Biochemist: The target is the bacterial UPF0310 protein ZPR_1565. Its binding site is mostly loops and helices, rich in lysine, arginine and aromatic residues.

Target sequence: MKERGVQYWIIVASKDHVENGVGQGIAQACHGKVTPLKRMKKGDLVIYYSSKQTFGKPEKCQEFTALGKVSDDEIYQQQVSEDFCPSRRNIEFLQCKDTSILPLIDDLQFIQNKKRWGYPFRFGMLEINKHDFDLISSQMLQ

Starting minibinder, 83 residues: MKIDLKELRDKLDQSGDIMIAQYDIGIEIVSADEYYSEDDNYYYKEKSFKVEKDGKSYSILHKISKAKGASPNELEDTIEVKE

Predicted complex (target, then binder):
């Protein structure tokens, strides 16, 4: 039986949280909930988008800030503090550069309304097509 | 001066992040919280903010739902502002 094809994901997180996750080779989404992570499979590709520099602070970033591949299908919980035990999974992160979304808005197919280009990001995780993934990742890998 | 709900919606739709827009709409976000849930057919997200504008306090509740399998452009959401 043939497996599904590779899927391409964007996860929204502040840049400081992305940098922390990259340093550990892990991903979490939606405040450590397991459900978003279950949608991904080993071999899927992930781009992080950061609207802001720091969690809880207003300084804008508006950049794609990490690129990686889901390295296995394991989802596990890890106690971070007494009250926080987020779900995580392993990501093989690639060397890349931060890339502003602003010059790409007109070319990204998942952005259907240029005046409302932030609309698709408000939930925090979305699947995109290969065209959009290649457009973003080609800029990040230069 | 009250919070202009249309301006708040327009800025949220532009950036996708109300925290970025706070200076443009003249609010100061004092605290923020998020909650995620799901049922068989939908994912849900609720964002609550305590904000100040012109010496008055407000709460903003942003509820978002997404049908499982829907495109990123097929979200449903509501914004409610209370003094």
């Amino acid at each position: 039986m043939k497996e599904r094809g590779v899927q391409y994901w964007i996860i929204v997180a502040s840049k400081d949280h992305v940098e922390n996750g990259v340093g550990q080779g892990i991903a979490q989404a939606c405040h450590g909930k397991v459900t978003p992570l279950k949608r991904m499979k080993k071999g899927d590709l992930v781009i992080y988008y950061s609207s802001k520099q720091t969690f809880g602070k207003p300084e804008k970033c508006q950049e794609f800030t990490a690129l990686g591949k889901v390295s296995d299908d394991e989802i596990y919980q890890q106690q971070v503090s007494e009250d926080f035990c987020p779900s995580r999974r392993n990501i093989e992160f690639l060397q890349c550069k931060d890339t502003s979304i602003l010059p790409l808005i007109d070319d990204l197919q998942f952005i259907q309304n240029k005046k409302r280009w932030g609309y698709p990001f408000r939930f925090g995780m979305l699947e995109i097509n290969k065209h959009d993934f290649d457009l973003i990742s080609s800029q990040m890998l230069q | 001066m009250k919070i202009d709900l249309k301006e708040l919606r327009d800025k949220l739709d532009q950036s996708g992040d109300i925290m970025i827009a706070q200076y443009d709409i003249g609010i100061e976000i004092v605290s923020a919280d998020e909650y995620y849930s799901e049922d068989d057919n939908y994912y849900y997200k609720e964002k609550s903010f305590k904000v100040e504008k012109d010496g008055k306090s407000y709460s903003i509740l942003h509820k978002i739902s997404k049908a499982k399998g829907a495109s990123p452009n097929e979200l449903e959401d509501t914004i409610e502002v209370k003094e």

Structural biologist: The structures and the direction of every binding change come from computation, with no measurement to confirm them. Each trial alters the best design so far, the incumbent, and is compared with it.

Biochemist: What happens when the binder's Asp77, in strand 4, changes to Gln?

Structural biologist: The change is predicted to be harmless, but brings no gain and is not kept. A salt bridge with target Arg122 becomes a hydrogen bond while the packing remains, so a neutral polar partner seems sufficient.

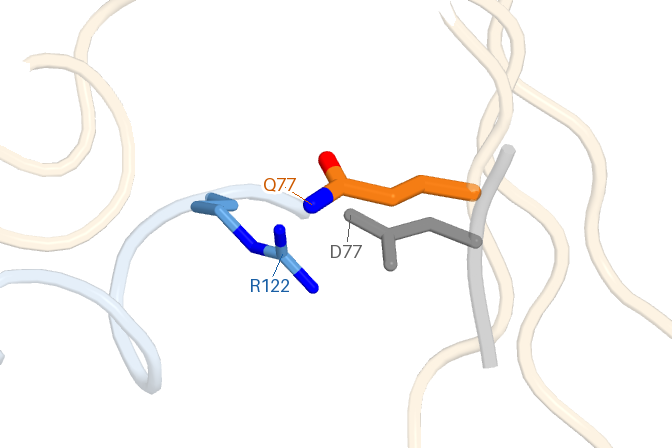
Asp77 to Gln beside target Arg122, with the old side chain gray, the new one orange and the target blue. These views use one predicted model apiece and draw its polar contacts as dashes; a bond that most other predictions lack is treated as absent in the text.

Biochemist: And Asp17 to Ile, in the loop between the binder's helices?

Structural biologist: The modelled interface deteriorates sharply. Aspartate hydrogen-bonds to target Ser51 and forms a salt bridge with target Lys52. Isoleucine can do neither, which may explain the loss, though the variant cannot be placed reliably.

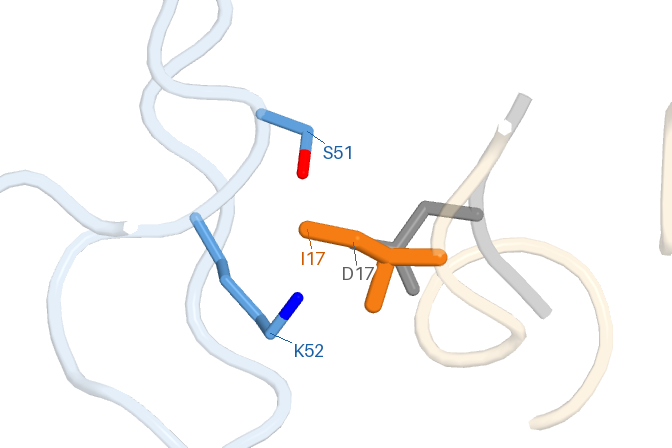
Asp17 to Ile, laid onto the earlier design's pose, with target Ser51 and Lys52.

Biochemist: What about Glu38 to Ser, in binder strand 1?

Structural biologist: It scores level with the incumbent, so Glu38 stays. Glutamate hydrogen-bonds to and rests against target Thr35, which serine only grazes. That contact appears dispensable.

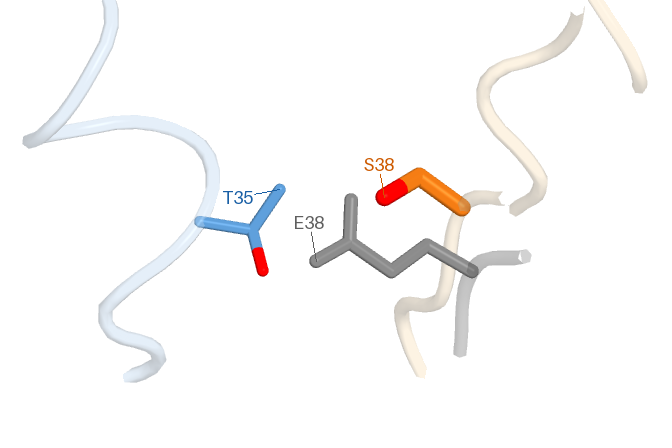
Glu38 to Ser beside target Thr35.

Biochemist: On the same strand, how does Glu34 to Ile fare?

Structural biologist: It is predicted to be harmful. Glutamate lies against target His31 and hydrogen-bonds to it. The placement with isoleucine is uncertain, so the contacts cannot settle the cause.

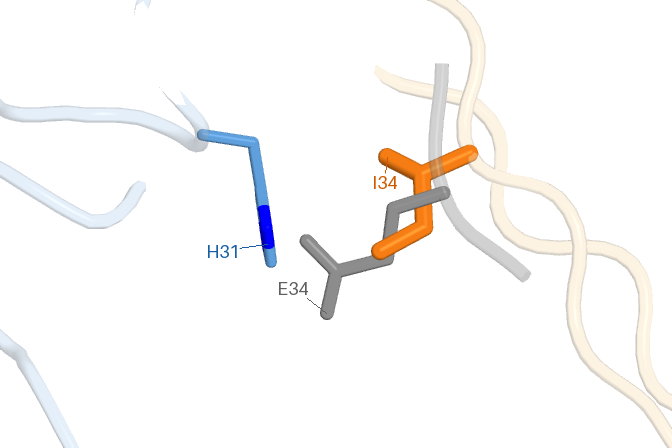
Glu34 to Ile beside target His31.

Biochemist: What does changing binder Asp17 to Gln do?

Structural biologist: The variant scores far below the incumbent and has no dependable pose. Glutamine can hydrogen-bond, yet fares as isoleucine does, suggesting that target Ser51 and Lys52 favor aspartate's charge, its short reach, or both.

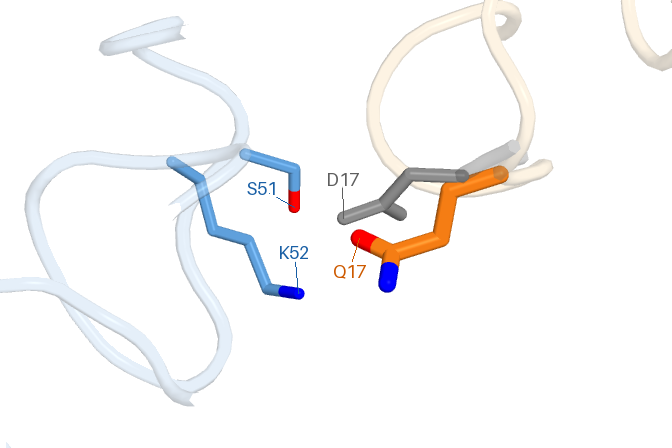
Asp17 to Gln, laid onto the earlier design's pose, with target Ser51 and Lys52.

Biochemist: And Ile20 to Ser, in binder helix 2?

Structural biologist: The modelled interface deteriorates. Serine gains a hydrogen bond to target Ser51 but gives up isoleucine's packing against target Lys60 and Gln62. Nonpolar bulk probably matters more here, although other contacts also shift.

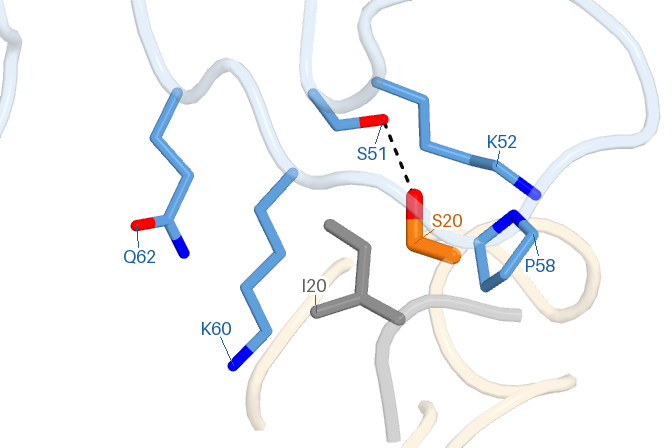
Ile20 to Ser with target Ser51, Lys60 and Gln62.

Biochemist: How about Tyr44 to Val, in binder strand 2?

Structural biologist: The modelled interface holds steady, and Tyr44 remains. Either residue only brushes target Phe123, so there seems little to lose.

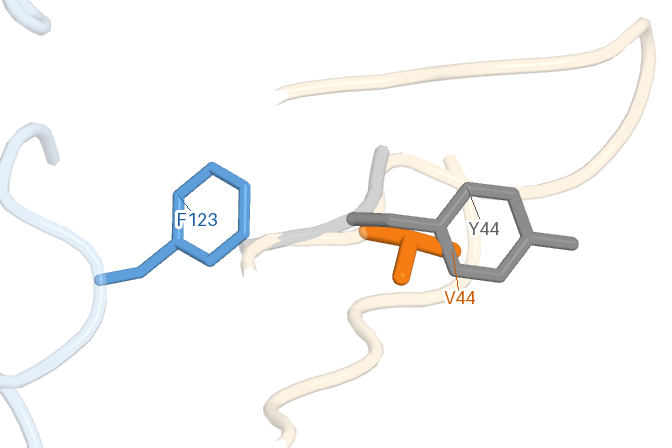
Tyr44 to Val near target Phe123.

Biochemist: What comes of Ile64 to Phe, in binder strand 3?

Structural biologist: It scores about the same, leaving the starting design as the incumbent. Both hydrophobic side chains lie against target Arg122 and Phe123, and the larger ring offers no evident advantage.

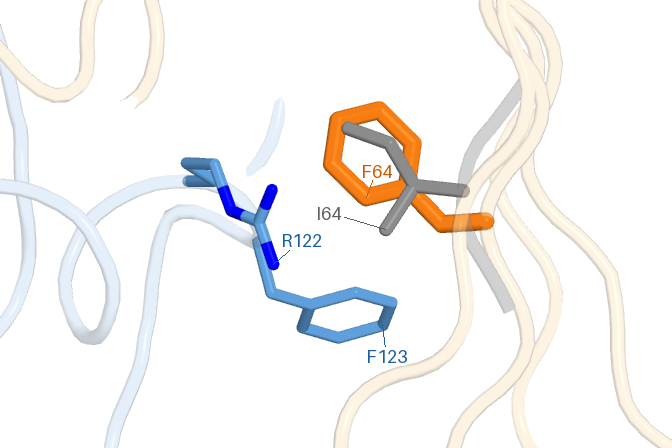
Ile64 to Phe with target Arg122 and Phe123.

Biochemist: And Tyr36 to Phe, in binder strand 1?

Structural biologist: The modelled interface improves, making this the incumbent. The ring keeps target Cys30 and Lys33 as neighbors but trades His31 for Pro36 and Phe123. Removing the hydroxyl plausibly lets it settle into a more hydrophobic spot.

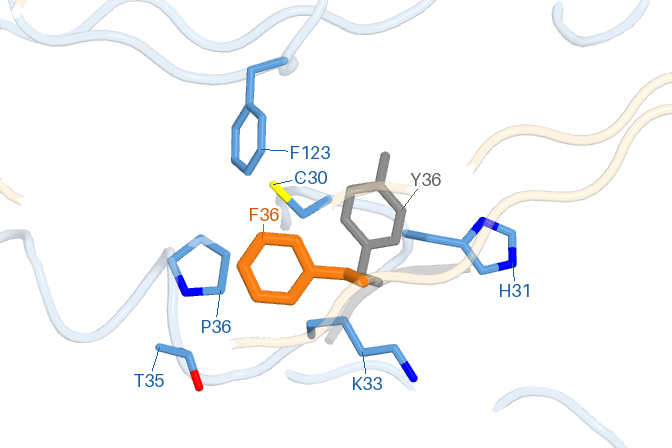
Tyr36 to Phe with target Cys30, His31, Lys33, Pro36 and Phe123.

Biochemist: What about Arg9 to Trp, in binder helix 1?

Structural biologist: It is predicted to be helpful and is carried forward with Phe36. Arginine puts a positive charge near target Arg122. Tryptophan hardly contacts that residue, so relief of repulsion is a likelier explanation than new packing.

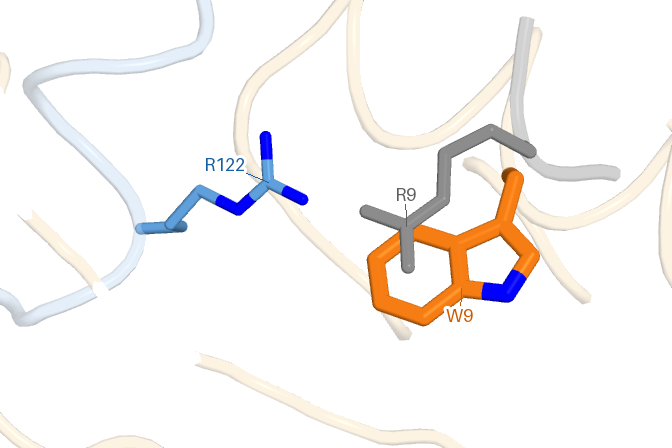
Arg9 to Trp near target Arg122.

Biochemist: How does Met19 to Glu, in binder helix 2, compare?

Structural biologist: It scores on a par with the incumbent and is not adopted. In this design methionine only skims target Lys52, Phe55 and Gly56. Glutamate adds a salt bridge to Lys52, perhaps offset by the cost of drawing charges out of water.

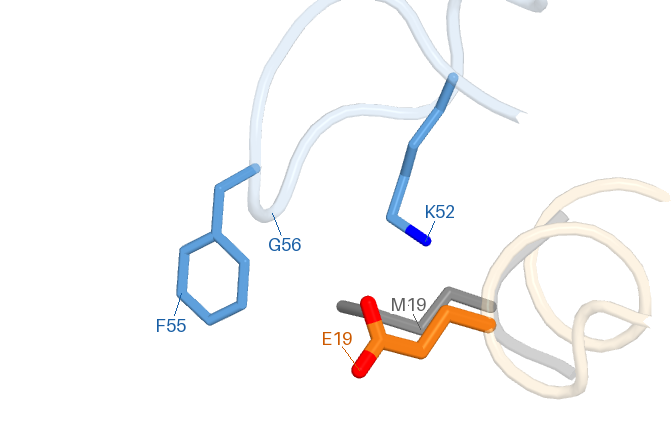
Met19 to Glu with target Lys52, Phe55 and Gly56.

Biochemist: And Asn73 to Asp, in the binder loop before strand 4?

Structural biologist: This trial scores below the incumbent. Packing against target Gln112 survives, but the hydrogen bond to the backbone of target Phe110 disappears. Asparagine's amide can donate a hydrogen bond and aspartate's carboxylate cannot, which probably accounts for the difference.

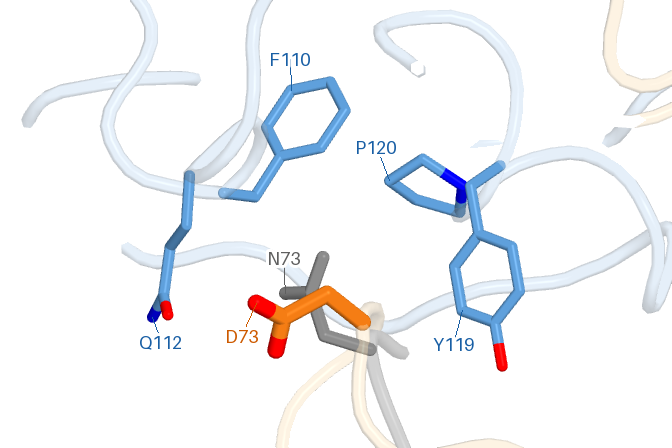
Asn73 to Asp with target Phe110 and Gln112.

Biochemist: What follows from Lys66 to Gln, in binder strand 3?

Structural biologist: It scores above the incumbent and is kept alongside Phe36 and Trp9. Lysine sits near the positive charge of target Arg39, whereas neutral glutamine lightly touches Arg39 and Phe123. Again, the gain seems to come from removing repulsion.

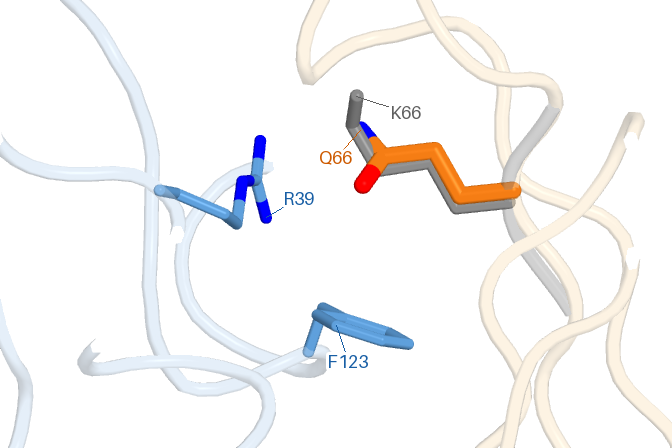
Lys66 to Gln with target Arg39 and Phe123.

Biochemist: How about Tyr43 to Leu, in binder strand 2?

Structural biologist: The change is predicted to be harmful. Tyrosine spans target Thr35, Arg39 and Phe123, while leucine misses Thr35, and binder Ile64 also loses its packing against target Arg122. The broad ring may cover this surface better.

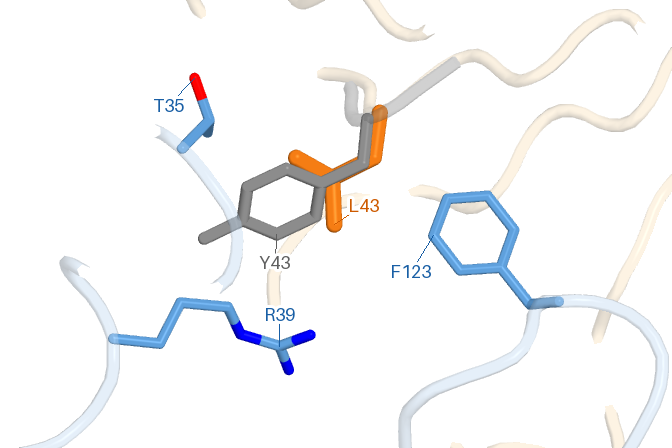
Tyr43 to Leu with target Thr35, Arg39 and Phe123.

Biochemist: And at the neighboring binder position, Tyr44 to Phe?

Structural biologist: That is predicted to be harmless, without displacing the incumbent. Like tyrosine and valine, phenylalanine makes only glancing contact with target Phe123, consistent with a peripheral position.

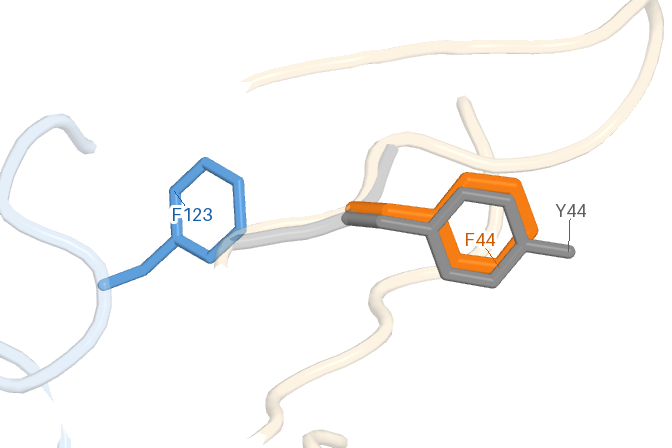
Tyr44 to Phe near target Phe123.

Biochemist: What about Gly16 to Tyr, between the binder's helices?

Structural biologist: The modelled interface deteriorates greatly. Glycine just meets target Gly118, Tyr119, Phe121 and Arg122. Tyrosine presses against Gly118, and binder Asp24 loses its salt bridge to target Lys60. There may be no room for a ring without shifting the binder.

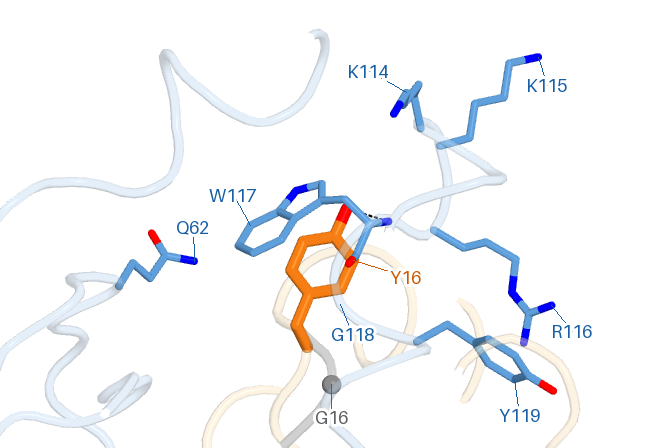
Gly16 to Tyr with target Arg116, Trp117, Gly118 and Tyr119.

Biochemist: And Glu34 to Gly, in binder strand 1?

Structural biologist: The modelled interface is essentially unchanged in quality, so Glu34 stays. In this incumbent, glutamate simply rests against target His31, and glycine scarcely reaches His31 and Lys33. Isoleucine's earlier penalty may therefore reflect its branched, nonpolar bulk more than the loss of glutamate, though the two trials start from different designs.

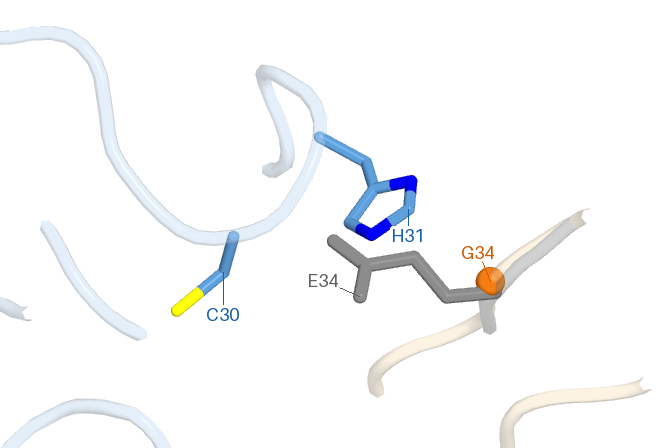
Glu34 to Gly with target Cys30 and His31.

Biochemist: Which design comes out best overall?

Structural biologist: The one combining Tyr36 to Phe, Arg9 to Trp and Lys66 to Gln, which scores far above the start in the predictions.

Its sequence: MKIDLKELWDKLDQSGDIMIAQYDIGIEIVSADEYFSEDDNYYYKEKSFKVEKDGKSYSILHKISQAKGASPNELEDTIEVKE

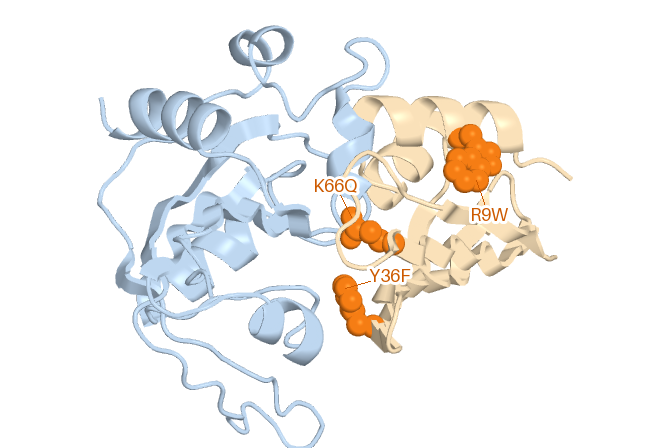
The whole final complex, with the target pale blue, the binder pale orange and the side chains that differ from the start as orange spheres.

Biochemist: So what does this target want from a binder?

Structural biologist: The predictions favor a tiny residue at binder position 16, aspartate at 17 facing target Ser51 and Lys52, and a hydrogen-bond donor at 73 for the backbone of target Phe110. For packing, they favor hydrophobic bulk at binder position 20, phenylalanine at 36 and tyrosine at 43. Both rings meet target Phe123, as does isoleucine or phenylalanine at binder position 64. Binder Asp13 and Leu75 also engage the region around target Arg122, though no trial tests them.

Uncharged residues are favored at binder positions 9 and 66, while 19, 38, 44 and 77 tolerate the changes tried. The predictions argue against positive charges beside target Arg39 and Arg122, a large ring at binder position 16, isoleucine at 34, and giving up the aspartate at 17.